User: The target is the bacterial nitrate/nitrite response regulator NarL, or a portion of it: MATRPGSIDELTPREMDVLRLLGQGLPNRQIAARLDINERTVKYHVSAILAKLEASNRTEAIMRAIERGLITLEG

My starting binder is a 118-residue nanobody: EVQLVESGGGLVQPGGSLRLSCAASDYISNFPILGWYRQAPGKGREFVAAIARGGNTDYADSVKGRFTISRDNSKNTVYLQMNSLRAEDTAVYYCAAATGGRNSRVYWGQGTQVTVSS

This is the structural model for those sequences.
Amino acid sequence: MATRPGSIDELTPREMDVLRLLGQGLPNRQIAARLDINERTVKYHVSAILAKLEASNRTEAIMRAIERGLITLEG
Amino acid sequence: EVQLVESGGGLVQPGGSLRLSCAASDYISNFPILGWYRQAPGKGREFVAAIARGGNTDYADSVKGRFTISRDNSKNTVYLQMNSLRAEDTAVYYCAAATGGRNSRVYWGQGTQVTVSS
Repeated sequence: MATRPGSIDELTPREMDVLRLLGQGLPNRQIAARLDINERTVKYHVSAILAKLEASNRTEAIMRAIERGLITLEG
Repeated sequence: EVQLVESGGGLVQPGGSLRLSCAASDYISNFPILGWYRQAPGKGREFVAAIARGGNTDYADSVKGRFTISRDNSKNTVYLQMNSLRAEDTAVYYCAAATGGRNSRVYWGQGTQVTVSS
């Protein structure tokens, strides 16, 4: 597991909730509905996830999350 | 357990095209995500493109409109069509496959060199 100096090293519980739903292929609006939050809040969490996983998009974030053991994909 | 073998790399002039192939030792329909990464000399590995089992695709901003990822399940092969190539695209290109289930992991190929030079 890699950490960056001077940054938040771990995903928050809510960020983990969002990350798991990203891994299921849900668009932001559906993630918002599932978590009972607005879409703007989901976009904020996605941006934080991207930064913490050093990913440029959601698919890269999912791939890095799998490599780091943070999520599993339903097979 | 899963082997990925890339091919189709080579030397090409700026503005040219190449098509990369990635042959898998297992059915590619079993992978939720298949993708391509690249690594230029002295740089970290960079995401290029991915295709999900359902067909949705995603691309790095630097390659959108020029590269197209696709797959042929009957040939167990993932493709990357690269058009309008630039010197900045020079890199070793790696195929990647994410598995599902309780043993989720990412498998990587050995890489194929793409060199864009006049």

Where does it sit?

Expert: It sits against a helical stretch of NarL carrying T59, E60, I62, M63, I66 and E67, flanked by loop residues N57 and I71 to G75. Numbering is sequential along each chain, with no antibody scheme. Any effect on binding is estimated from modelled structures, and neither has been tested experimentally.

In the nanobody's CDR1, I33 lies against target T59, I62, M63 and L73. CDR2 meets target N57 and T59, while CDR3 covers target I66, E67, T72 and L73. Framework residues F47 and W108 also make contact.

User: Is this binder improved by T99->D?

Expert: It appears not; predicted binding worsens. T99 in CDR3 only grazes target L73, and the variant cannot be placed reliably, so it has no new contacts to read. A charge may be unwelcome near that leucine, but so light a contact explains little. The starting design remains the incumbent, the best so far, on which the next variant is built.

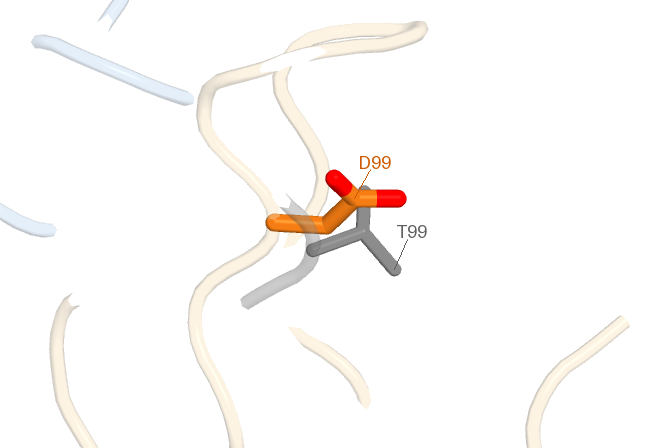
T99->D, with the old side chain gray and the new one orange; target residues, blue in close-ups, are too distant to appear here. These views use one predicted model apiece and draw its polar contacts as dashes; only those that persist from model to model count as bonds in the text.

User: So if I introduce G101->E/S104->N, does binding go down?

Expert: Yes, it is predicted to drop. Both CDR3 residues hydrogen-bond to the backbone of target L73, G101 through its own backbone, and S104 also rests on target T72. The variant finds no convincing position. Larger side chains may disturb this close approach, though neither mutation can be blamed separately.

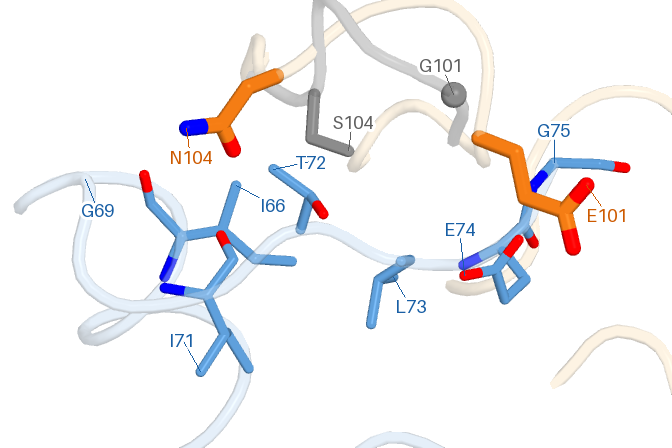
G101->E/S104->N laid onto the incumbent's pose, near target I66, T72, L73 and E74.

User: Would ordering D58->E give me a better binder than I have now?

Expert: No, an equivalent binder is expected, so D58 stays. In CDR2, it touches target N57 and T59 and hydrogen-bonds to T59. The longer glutamate keeps the charge but only the N57 contact. The contacts do not explain why losing T59 costs so little.

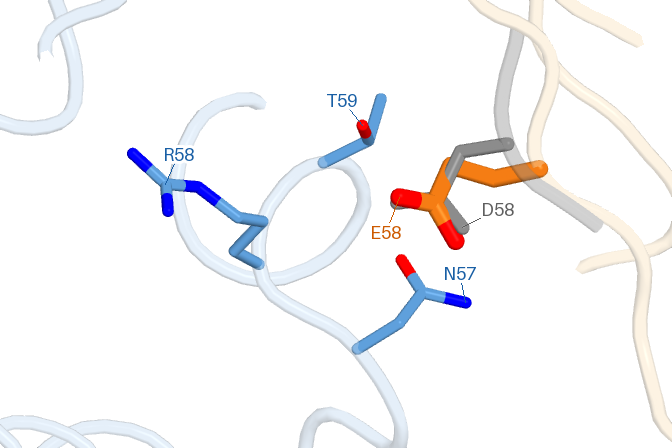
D58->E beside target N57, R58 and T59.

User: Does I33->L/A98->M favour binding or disfavour it?

Expert: It disfavours it, by prediction. Binder I33 nestles among target T59, I62, M63 and L73, while A98 in CDR3 brushes target M63, I66 and L73. No dependable complex emerges for the variant. Reshaping one side chain and enlarging another may spoil the fit to this largely hydrophobic patch, even though both remain nonpolar.

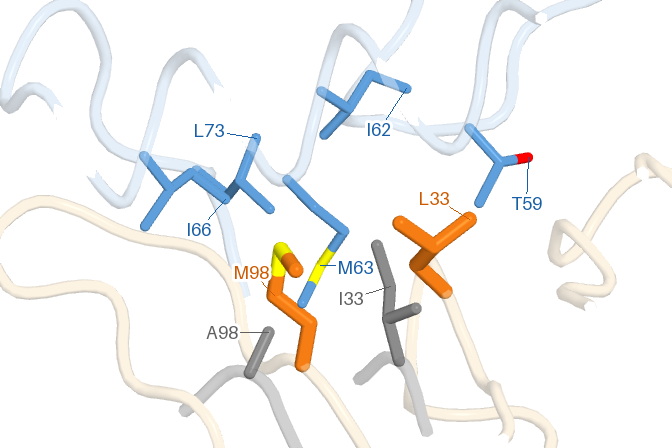
I33->L/A98->M with target T59, I62, M63, I66 and L73.

User: Is the binder improved by S104->H?

Expert: It appears not; modelled binding weakens. The serine touches target T72 and bonds to the L73 backbone, whereas with histidine the binder's placement is uncertain. The ring is plausibly too bulky to stand in for a small hydroxyl-bearing side chain.

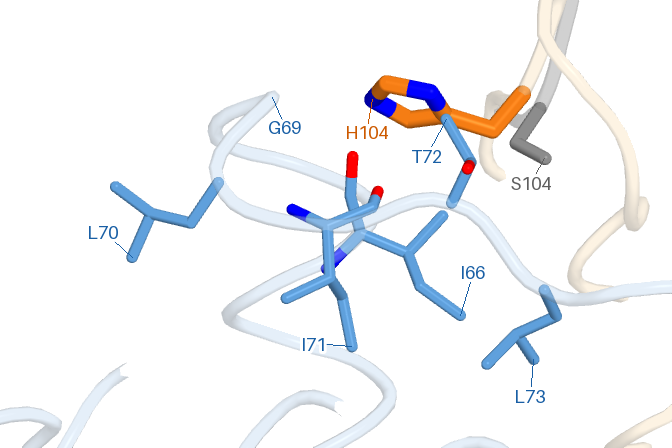
S104->H near target I66, I71, T72 and L73.

User: If I introduce G100->W/S104->I, does binding go down?

Expert: Yes, computed binding falls. Binder G100 skims target L73, E74 and G75, and S104 bonds to that same loop. The variant has no trustworthy arrangement on NarL. Tryptophan adds much bulk and isoleucine removes a hydroxyl, so either could be responsible.

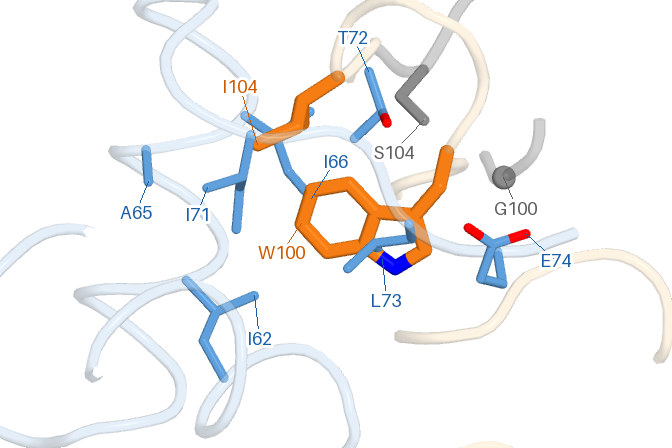
G100->W/S104->I laid onto the incumbent's pose, near target I62, I66, T72, L73 and E74.

User: Would ordering G101->D/V106->W give me a better binder?

Expert: No, a worse one is predicted, and the starting design is still the incumbent. Binder G101 pairs backbone to backbone with target L73, and V106 lies on target I66 and E67. The variant cannot be positioned with confidence. Aspartate may restrict the loop's backbone, or tryptophan may crowd the target helix.

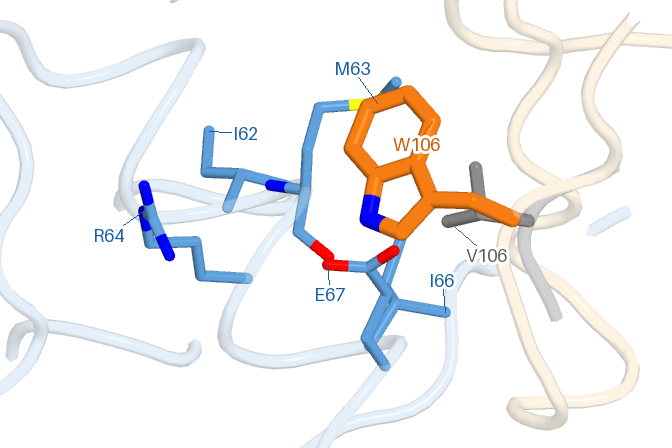
V106->W, with the variant laid onto the incumbent's pose, near target M63, I66 and E67.

User: Does A52->P/S104->T favour binding or disfavour it?

Expert: It strongly favours it in the predictions, and this variant becomes the incumbent. In CDR2, A52 has no consistent contact, and proline just reaches target T59. Binder T104 keeps serine's contact with target T72 and its bond to the L73 backbone, and adds packing against I66 and L73.

Elsewhere, binder V106 gains target M63, while binder I33 loses target L73 and binder W108 loses its bond to target E67. Threonine's extra methyl probably fills hydrophobic space while preserving the hydroxyl, but proline may also help by stiffening CDR2, so the credit belongs to the pair.

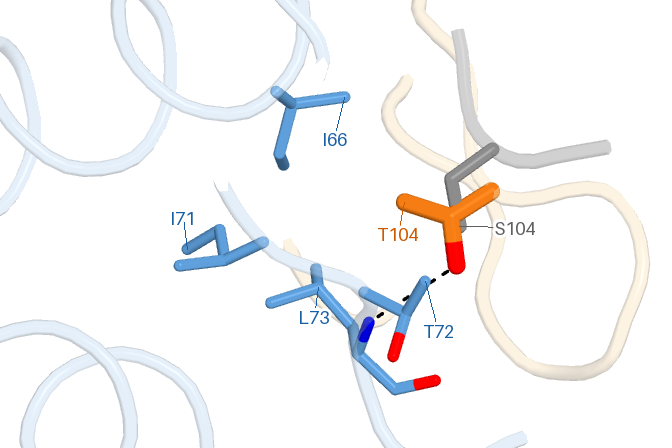
S104->T among target I66, I71, T72 and L73.

User: Is this binder improved by T99->L/T104->I?

Expert: It appears not; predicted binding worsens sharply. Binder T99 is only just in contact with target L73, but T104 fits against target I66, T72 and L73 and bonds to the L73 backbone. No reliable placement is found after the mutations. Isoleucine is branched like threonine but lacks its hydroxyl, a plausible cause, though the leucine may contribute.

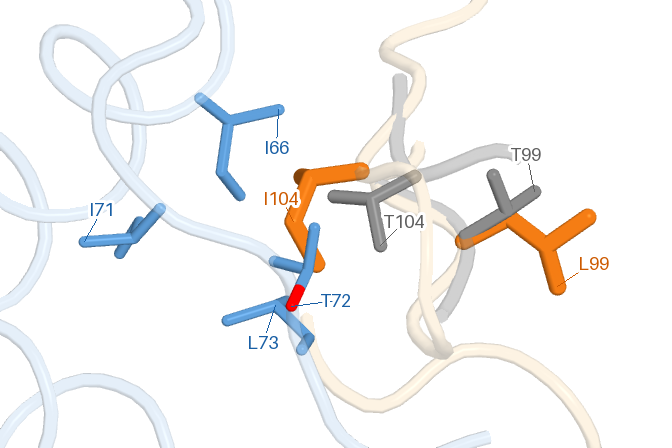
T99->L/T104->I laid onto the incumbent's pose, with target I66, I71, T72 and L73.

User: So if I introduce V106->I, does binding go down?

Expert: No, it is predicted to go up, and I106 joins the incumbent. Isoleucine meets the same target residues as valine, M63, I66 and E67, and its extra carbon probably fills that helical surface more snugly. A backbone hydrogen bond also appears between binder Y59 and target N57.

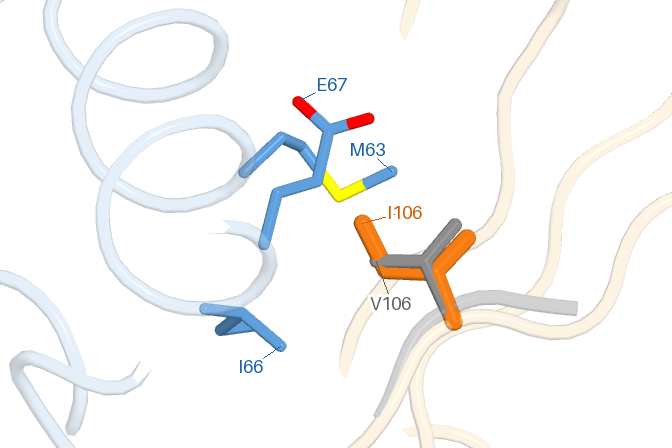
V106->I against target M63, I66 and E67.

User: Would ordering P52->D/T104->S give me a better binder than I have now?

Expert: No, a much worse one is expected. In the incumbent, P52 rests on target T59, whereas aspartate makes no lasting contact. Serine at binder position 104 keeps target T72 and the bond to the L73 backbone but gives up I66. That fits a useful role for threonine's methyl, although the two losses cannot be separated.

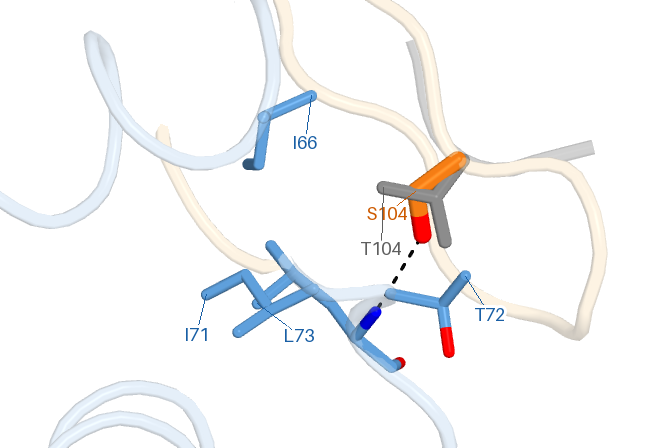
T104->S with target I66, I71, T72 and L73.

User: Does I33->K/A98->N favour binding or disfavour it?

Expert: It heavily disfavours it, as modelled. The incumbent's I33 again reaches target L73, along with T59, I62 and M63, and its A98 sits at the edge of that patch. The variant settles into no credible complex. Burying a charge and a polar amide against mostly greasy side chains is probably costly.

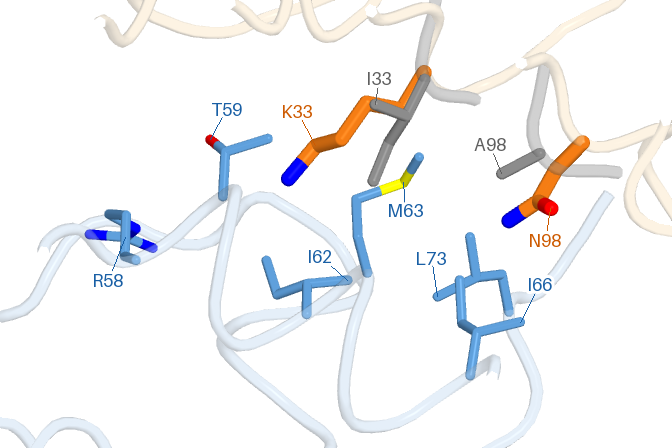
I33->K/A98->N laid onto the incumbent's pose, near target T59, I62, M63, I66 and L73.

User: Is the binder improved by R53->L/D58->T?

Expert: It appears not; computed binding is far weaker. Binder R53 hydrogen-bonds to the backbone of target G75. Binder D58 touches target N57 and now bonds to both the side chain and backbone of T59. The variant's position is unresolved. Losing polar links at both sites may be the cause, but since glutamate is tolerated at 58 without a T59 bond, that bond alone may not explain it.

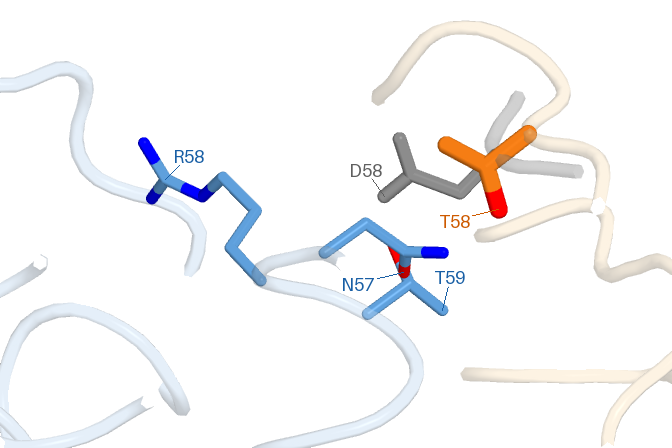
D58->T beside target N57, R58 and T59.

User: If I introduce A50->G/I106->P, does binding go down?

Expert: Yes, a steep drop is predicted. Binder A50 leans on target T59, and I106 covers target M63, I66 and E67. The variant yields no dependable contacts to compare. Both mutations shrink nonpolar side chains, which may leave gaps, and proline could also distort CDR3.

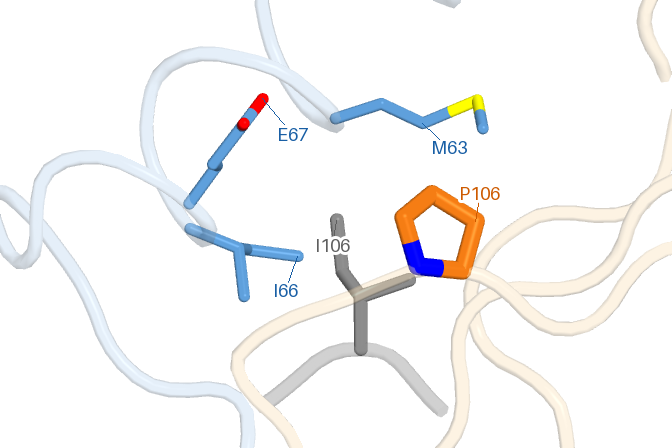
I106->P with target M63, I66 and E67.

User: Would ordering P52->Q/G100->A give me a better binder?

Expert: Yes, a better one is predicted, and both mutations enter the incumbent. Glutamine trades proline's packing on target T59 for a hydrogen bond to it. Binder A100 skims target L73, E74 and G75 just as glycine does. The new bond is the visible change, but alanine might steady CDR3, so neither gets sole credit.

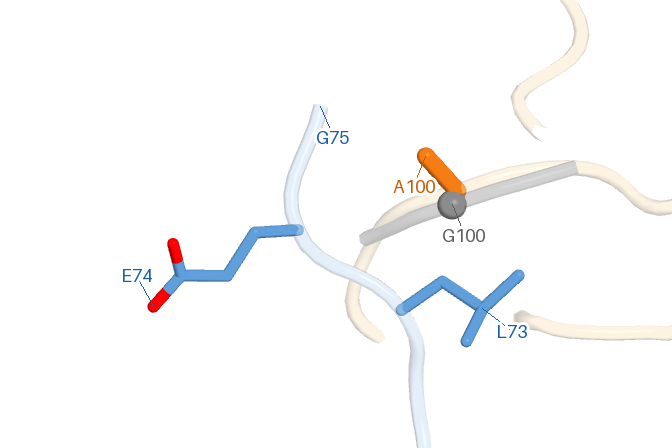
G100->A near target L73, E74 and G75.

User: Does P32->I/R105->G favour binding or disfavour it?

Expert: It greatly disfavours it in the models. Binder position 32 still lies on target L73, and 105 still grazes target I66. Binder A100 gains packing on L73, while binder I33 loses it. These small shifts hardly explain so large a drop; removing a proline and adding a glycine may loosen both loops.

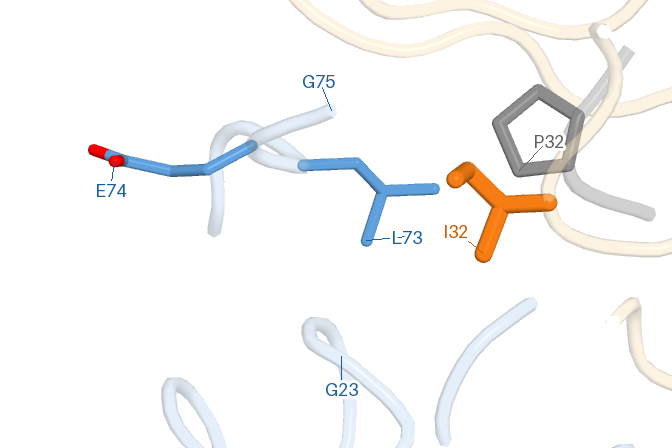
P32->I near target G23, L73, E74 and G75.

User: Is this binder improved by I33->L alone?

Expert: It appears not; predicted binding is much worse. Leucine keeps target T59, I62 and M63 but loses L73, and binder Q52 now touches target T59 without its hydrogen bond. Leucine and isoleucine are the same size, so the position of the branch seems to matter.

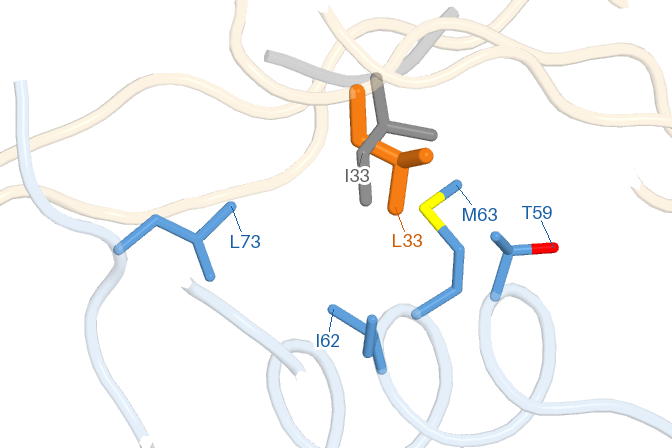
I33->L among target T59, I62, M63 and L73.

User: Which design comes out best overall?

Expert: The incumbent, carrying A52->Q/G100->A/S104->T/V106->I, is predicted to bind far better than the start, and its interface is confidently modelled. Its sequence is: EVQLVESGGGLVQPGGSLRLSCAASDYISNFPILGWYRQAPGKGREFVAAIQRGGNTDYADSVKGRFTISRDNSKNTVYLQMNSLRAEDTAVYYCAAATAGRNTRIYWGQGTQVTVSS

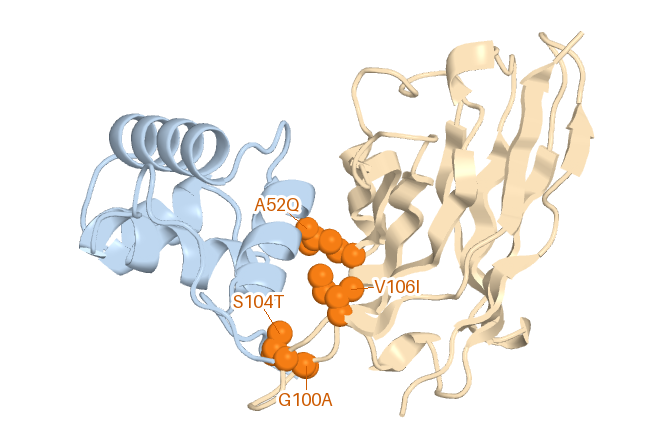
The whole final complex, with the target pale blue, the binder pale orange and side chains that differ from the start as orange spheres.

User: What does this target want from a binder?

Expert: The predictions favour closely fitted nonpolar side chains over target I62, M63, I66 and L73: isoleucine at binder positions 33 and 106, supported by P32 and framework Y37. At binder 104 they favour threonine, which combines packing with a hydrogen bond to the backbone of target L73, a backbone that binder G101 also holds.

Around target N57 and T59, the favoured design packs with F47 and A50 and hydrogen-bonds through Q52 and D58, though glutamate at 58 does about as well in the starting design. Binder R53 links to target G75.

The predictions argue against leucine at binder 33, aspartate at 99 and histidine at 104. With less certainty, because the mutations come in pairs, they also discourage charge at 33, aspartate at 52, losing the hydroxyl at 104, tryptophan or proline at 106, and replacing P32, A98 or G101.